Q: The target is a DinB-like domain-containing protein from an Anaerolineales bacterium: MESLSIFQGNRGYIERVIGSLSDEQMLAMSDGFDNNIAWNLGHLIVVQQSLIYRLSGLDTLTSRTHVAQFSPGTSPADWKKSPNMAELRSLLTESTKKATADAQARVFETAVYTPYTTTTNFDLPTFADAINFNLYHEGLHFGAIMALRNLVK

The starting minibinder has 66 residues: MILTREEIEEEFERLVREVRKSKDLAKAFQLFASNAFGIYQQLLEATGSTKEAARFYNRLLRLFDI

Backbone model:
Amino acid sequence: MESLSIFQGNRGYIERVIGSLSDEQMLAMSDGFDNNIAWNLGHLIVVQQSLIYRLSGLDTLTSRTHVAQFSPGTSPADWKKSPNMAELRSLLTESTKKATADAQARVFETAVYTPYTTTTNFDLPTFADAINFNLYHEGLHFGAIMALRNLVK
Amino acid sequence: MILTREEIEEEFERLVREVRKSKDLAKAFQLFASNAFGIYQQLLEATGSTKEAARFYNRLLRLFDI
Repeated sequence: MESLSIFQGNRGYIERVIGSLSDEQMLAMSDGFDNNIAWNLGHLIVVQQSLIYRLSGLDTLTSRTHVAQFSPGTSPADWKKSPNMAELRSLLTESTKKATADAQARVFETAVYTPYTTTTNFDLPTFADAINFNLYHEGLHFGAIMALRNLVK
Repeated sequence: MILTREEIEEEFERLVREVRKSKDLAKAFQLFASNAFGIYQQLLEATGSTKEAARFYNRLLRLFDI
């Protein structure tokens, strides 16, 4: 359960940083970055739901709108509408709580995981690989959020 | 001691290859994550430009798309 503890800790840091930022700051585009804080937040949530839930044949918390706005290859420049920020902030909390509860209830142990290779050729043959990749991936996007935070303050 | 932009980018590519080759993915990802933000900071120091350092981060994020 070390991976769950790391996940919860990282999500706690993300929540604290996001909690200090206005919606305007989260949606701001900073020079040199292809995205913004809101995109990085939505992206890490959409990817966690995909790697952990969708690959396990389980329902995700993310809507088709979330996927359209935040999936790999998307950008705030292509948004037809700004994200619903209250919904996005709530989704961070909800996805953290649900993943924690499902891990504690051993939901993933009876699920049927589908091996996956990322578009950048990282092999994720087991659920444990998907967990480890997601922990790293959330850390990378949290790093981007921190860098962007320094630019919008 | 300040590495050149090219030396920093070479170090980044080396770390990517190390992560992809590792049999212990948790350890490999931890090592890379520990170095990746440092690479951003070194680029910021070497160039004096948040814009240039940000472009590195854009590349980094794209390399780990799913």

How does it sit?

A: All structures and outcomes here are predictions rather than measurements, and real binding may differ. Binder helices 2 and 3 lie against a helical stretch of the target that includes Y136, L140 and A147. Helix 3 also meets the target's D31–D34 loop, while helix 1 reaches target F122.

Q: What do L25I, F29V and R62K do?

A: In helix 2, L25 grazes target D123 and D129, and F29 rests against target F122, N132, F133 and Y136. R62 forms a salt bridge with target D34. Computed binding goes down, and the mutant cannot be placed reliably. Valine may be too small for that aromatic patch.

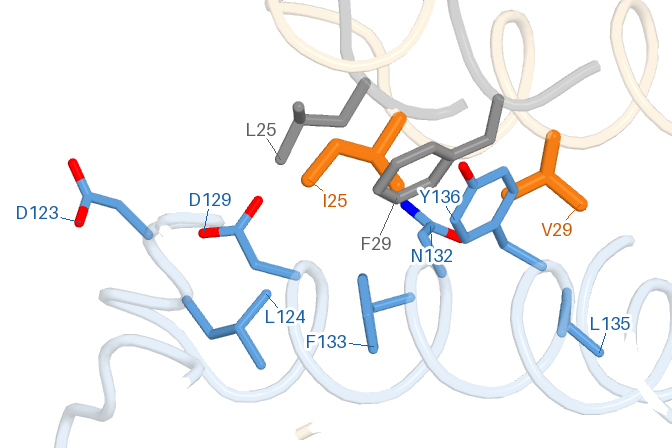
F29V and L25I near target D129, F133 and Y136, with old side chains gray, new ones orange and target residues blue. The close-ups each come from a single predicted structure, whose polar contacts are dashed; some don't hold up in repeat predictions, and the text doesn't count them.

Q: And K51R with A54N?

A: In helix 3, K51 touches target D31 and G32, and A54 touches target G32 and F33. The mutant is inferior by the score, and its placement is uncertain. Asparagine may crowd the target loop.

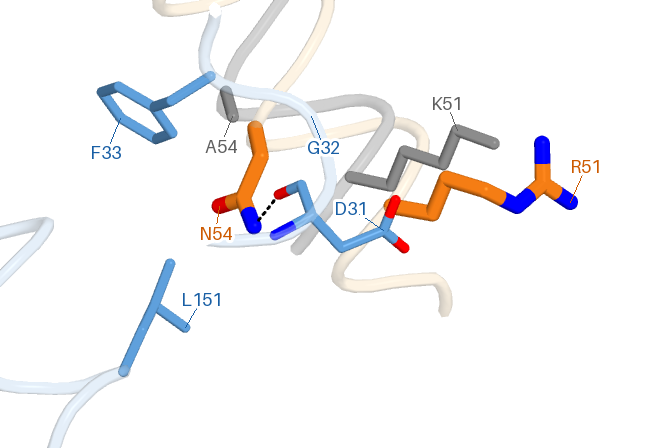
A54N and K51R beside target D31, G32 and F33.

Q: What about Y57S and I66V?

A: Y57 covers target G143 and A144, while the terminal I66 contacts target V47, L51, T118 and F133. The pair is expected to reduce affinity, and no dependable pose emerges. Both side chains shrink, probably giving up hydrophobic contact.

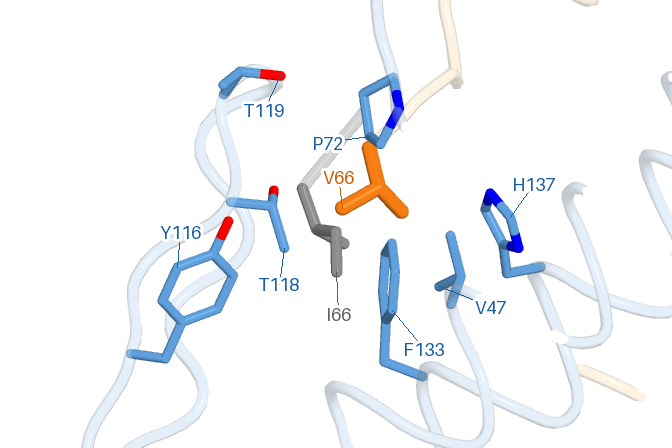
I66V among target V47, T118 and F133.

Q: How do L25G and L61M fare?

A: L25 only skims the target, whereas L61 in helix 3 presses on target L140 and H141. Computed binding goes up sharply, making this the working design. G25 brushes target F122, and M61 keeps target H141. The binder shifts, bringing F29 onto target L140, F37 onto target G143, and Y40 into a hydrogen bond with target N150. Less bulk at 25 or a more flexible side chain at 61 may allow this reseating.

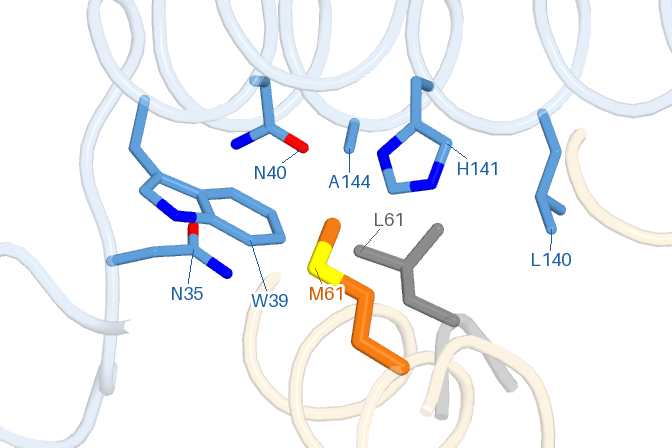
L61M beside target L140 and H141.

Q: What follows from G25F and Q30E?

A: G25 lies near target F122, and Q30 leans on target Y136. The mutant is far inferior by the score, with no trustworthy pose. Phenylalanine may obstruct the close approach, and glutamate may be repelled by target D129.

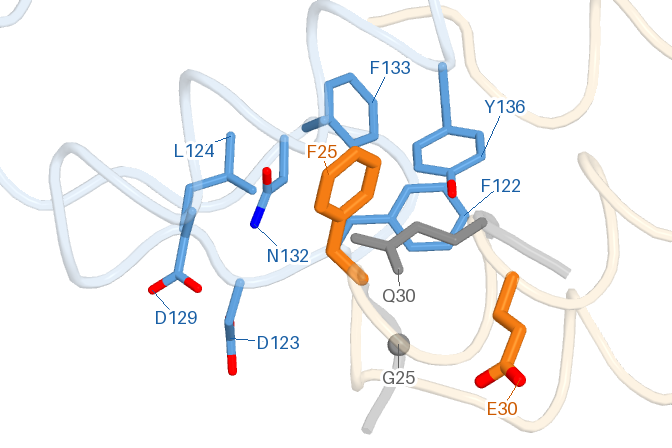
G25F and Q30E laid onto the earlier pose, near target F122, D129 and Y136.

Q: And A36Q, Y40E and N58P?

A: A36 grazes target L140, Y40 contacts target A147 and N150, and N58 hydrogen-bonds to the backbone of target D34. Computed binding drops steeply, leaving the pose unresolved. Proline cannot donate that bond and may distort helix 3, while glutamate removes an aromatic face.

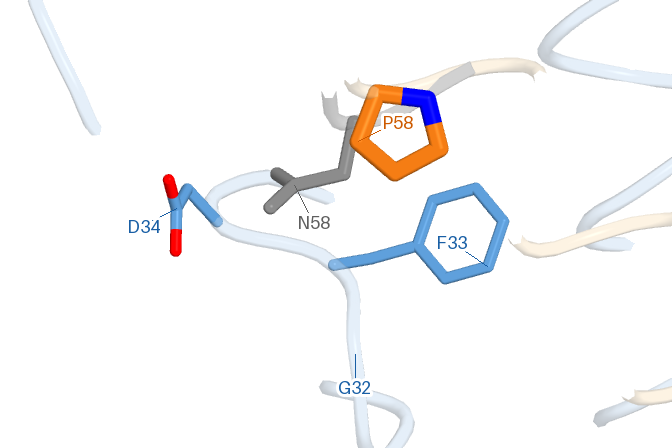
N58P beside target G32, F33 and D34.

Q: What happens with E11K, F32L and N58Q?

A: Binder E11 and F32 have no consistent target contact, and N58 sits against target F33 and D34. The mutations are expected to enhance affinity greatly, and all enter the working design. Q58 hydrogen-bonds to the backbones of both target G32 and D34, L32 brushes target F122, and K11 finds no regular partner. Glutamine's longer reach plausibly suits the loop, though its effect is not isolated.

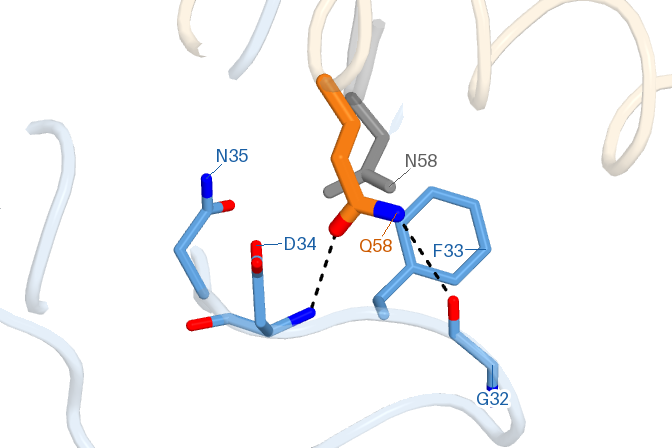
N58Q with target G32, F33, D34 and N35.

Q: What of Q30G, R55P and I66L?

A: Q30 hydrogen-bonds to target N132 and Y136, R55 rests on target F33, and the I66 backbone bonds to target H43, H137 and H141. This mutant is much inferior by the score. G30 loses those side-chain bonds, P55 meets target G32, and L66 loses its bond to target H137. Glycine and proline may also destabilize their helices.

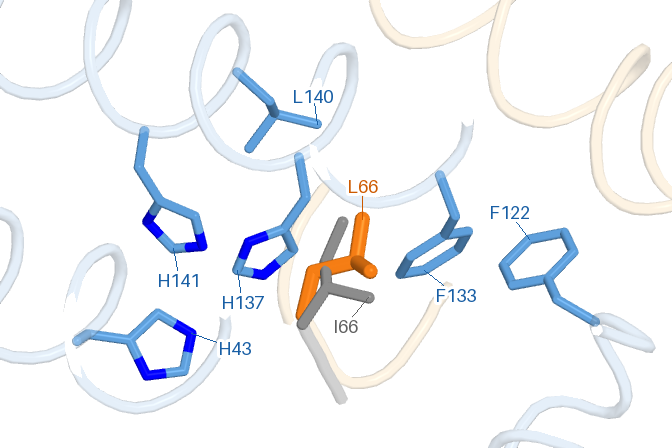
I66L near target H43, H137, L140 and H141.

Q: How about L32R, A54K and F64K?

A: Binder L32 and F64 both meet target F122, the former lightly, and A54 sits against target F33 and A147. Computed binding falls a long way, with no reliable placement. Positive charges probably suit these nonpolar surfaces poorly.

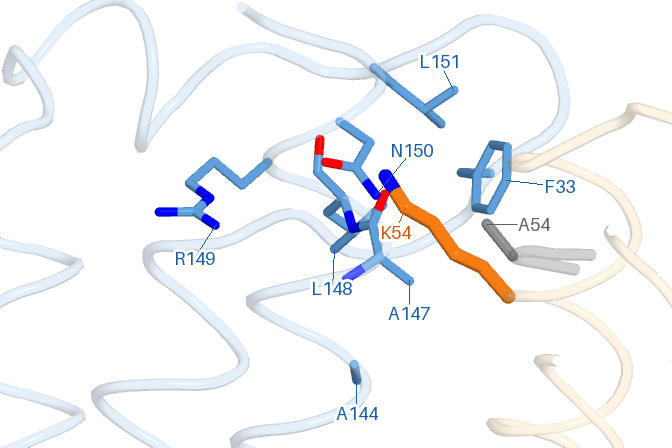
A54K laid onto the earlier pose, near target F33 and A147.

Q: And Y57G, D65E and I66L?

A: Y57 spans target L140, G143, A144 and A147, D65 hydrogen-bonds to target T119, and the I66 backbone engages the target histidines. These mutations are expected to reduce affinity greatly. E65 keeps its bond and L66 lies against target F133, H137 and L140, but G57 makes no lasting contact. Losing the tyrosine ring is a likely cost.

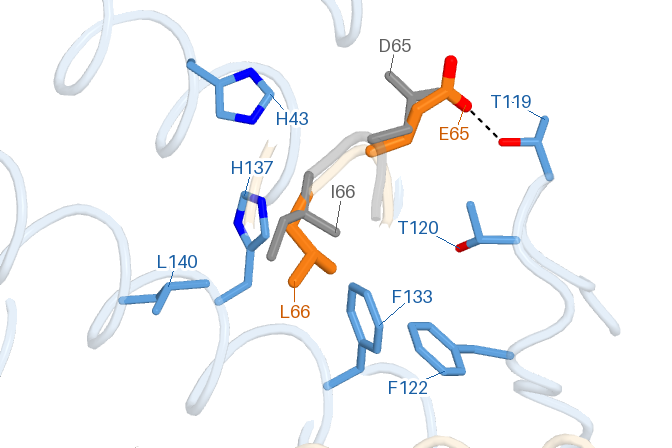
I66L and D65E near target T119, T120, F133 and H137.

Q: What do Q30R, Y40I and F64I change?

A: Q30 bonds to target N132 and Y136, Y40 bonds to target N150, and F64 lies on target F122. The result is far inferior by the score and has no clear pose. Isoleucine may replace the flat rings poorly.

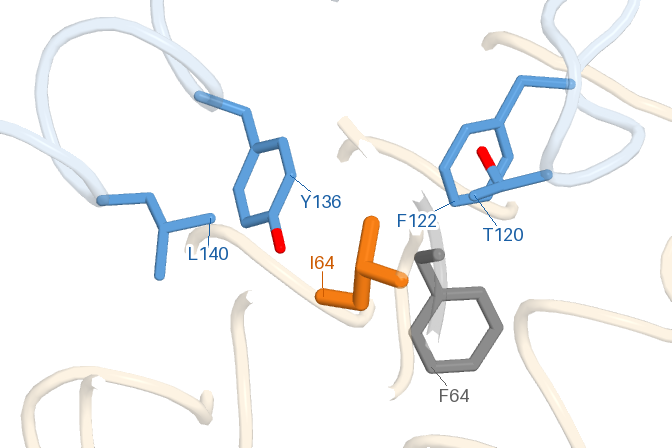
F64I near target T120, F122 and Y136.

Q: What comes of A33G, F37Y and A54G?

A: Binder A33 touches target Y136 and L140, F37 currently lacks a steady partner, and A54 touches target F33 and A147. Computed binding goes up, and this becomes the working design. Y37 covers target G143, M146 and A147, while both glycines make only light contact. The binder shifts, and its K23 and G25 form backbone hydrogen bonds with target D123. Removing the methyl groups may let the helices settle differently, but no single mutation can be credited.

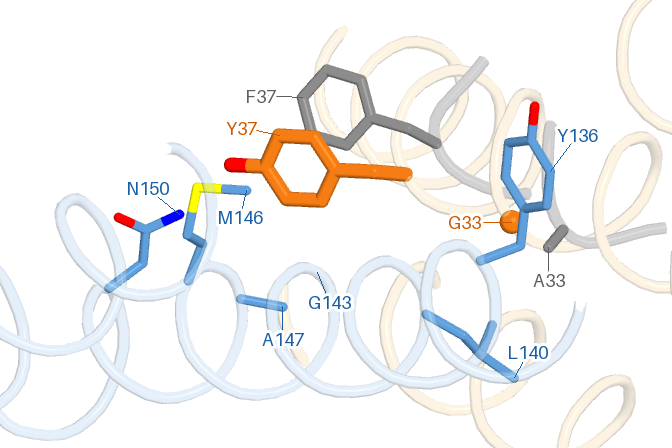
F37Y and A33G along target Y136, L140, M146 and A147.

Q: And Y40F with D65H?

A: Y40 rests on target F33 and A147, and D65 now hydrogen-bonds to target H43, H137 and H141. Computed binding goes down sharply. F40 keeps the packing, but H65 leaves the histidines and only skims target P72, T119 and T120. That cluster seems to prefer a carboxylate.

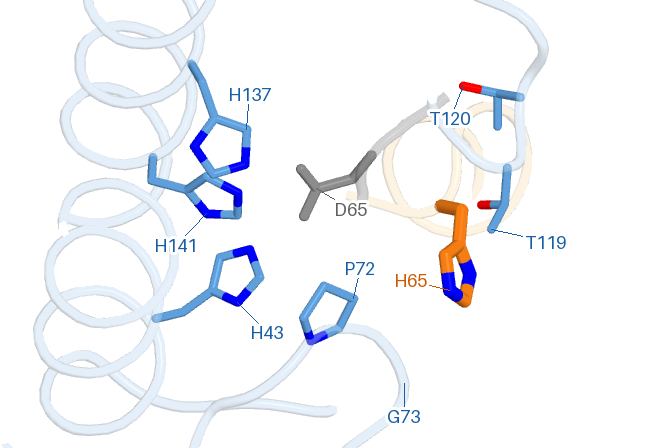
D65H with target H43, T120, H137 and H141.

Q: What about G38R with Y40F?

A: G38 has no regular target contact, while Y40 meets target F33 and A147. The mutant is far inferior by the score. R38 gains no partner and F40 keeps both, so the contacts do not explain the loss.

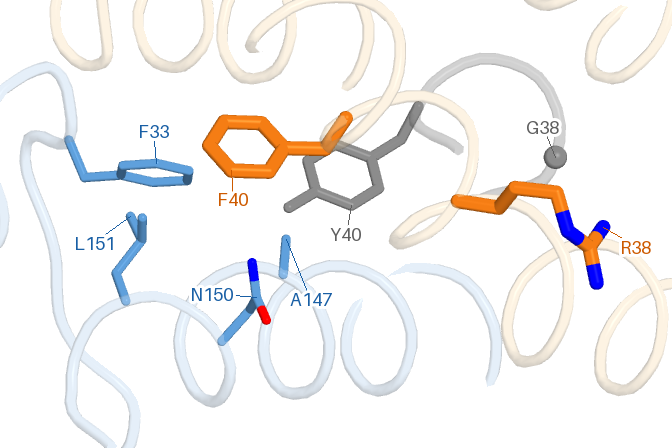
Y40F and G38R with target F33, A147 and N150.

Q: How do Y40F, T50K and D65H fare together?

A: T50 touches target L151, Y40 meets target F33 and A147, and D65 engages the target histidines. The combination is expected to reduce affinity substantially. F40 retains only target A147, K50 just grazes target L151, and H65 brushes target T120. The lost histidine bonds may matter, although Y40F could contribute.

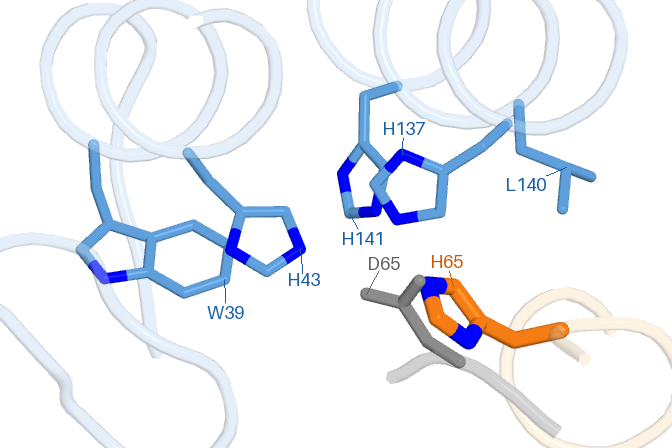
D65H near target H43, H137 and H141.

Q: And K23D, Y40F and I66N?

A: The K23 backbone pairs with target D123, Y40 lies on target F33 and A147, and I66 nestles against target V47, T118 and F133. Computed binding falls steeply, without a dependable pose. Aspartate may repel target D123, and asparagine is probably too polar to replace isoleucine.

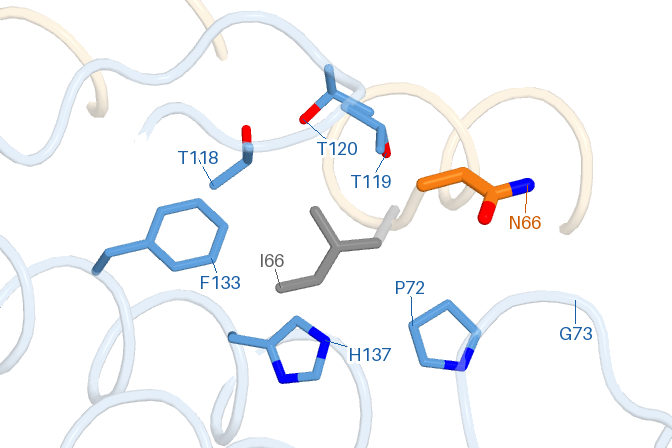
I66N near target T118, T120 and F133.

Q: What happens with G54F, Q58L and M61H?

A: G54 skims target G32 and F33, Q58 bonds to the backbone of target D34, and M61 touches target H141. The mutant is much inferior by the score, and its position is unclear. Leucine cannot make glutamine's hydrogen bond, and a ring at 54 may crowd the loop.

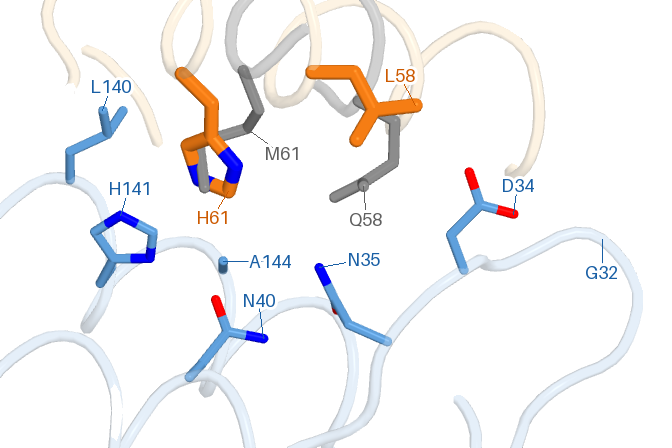
M61H and Q58L near target D34, L140 and H141.

Q: What about D24K, G54Y and Q58L?

A: D24 sits near the similarly charged target D129, while G54 and Q58 face the loop around target F33. The mutations are expected to reduce affinity greatly, and no convincing pose appears. Any relief of charge repulsion seems outweighed by bulk at 54 or the missing amide at 58.

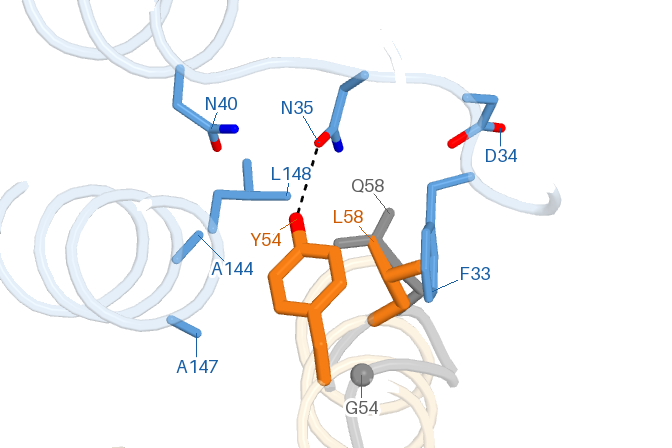
G54Y and Q58L near target F33, D34 and A147.

Q: Which design is best overall?

A: The one carrying E11K, L25G, F32L, A33G, F37Y, A54G, N58Q and L61M, which is far superior to the start by the score: MILTREEIEEKFERLVREVRKSKDGAKAFQLLGSNAYGIYQQLLEATGSTKEAGRFYQRLMRLFDI

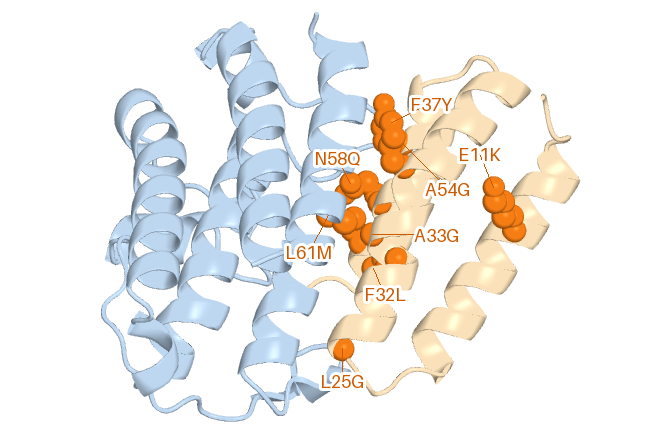
The final complex, with the target pale blue, the binder pale orange and side chains that differ from the start as orange spheres.

Q: What does this target want from a binder?

A: The predictions favor aromatic rings on two surfaces: binder F29 and F64 around target F122, and binder Y37, Y40 and Y57 along the target helix bearing G143, A144 and A147. They favor small residues at binder positions 25, 33 and 54, glutamine at 58 for the target loop's backbone, and methionine at 61 against target H141. At the binder's tail, D65 suits the target histidines and I66 the neighboring hydrophobic patch.

They disfavor bulk at binder positions 25 and 54, proline in helix 3, charges on nonpolar contacts, and replacing Y40, even with phenylalanine. Because the mutations come in groups, each preference for a single position remains an inference.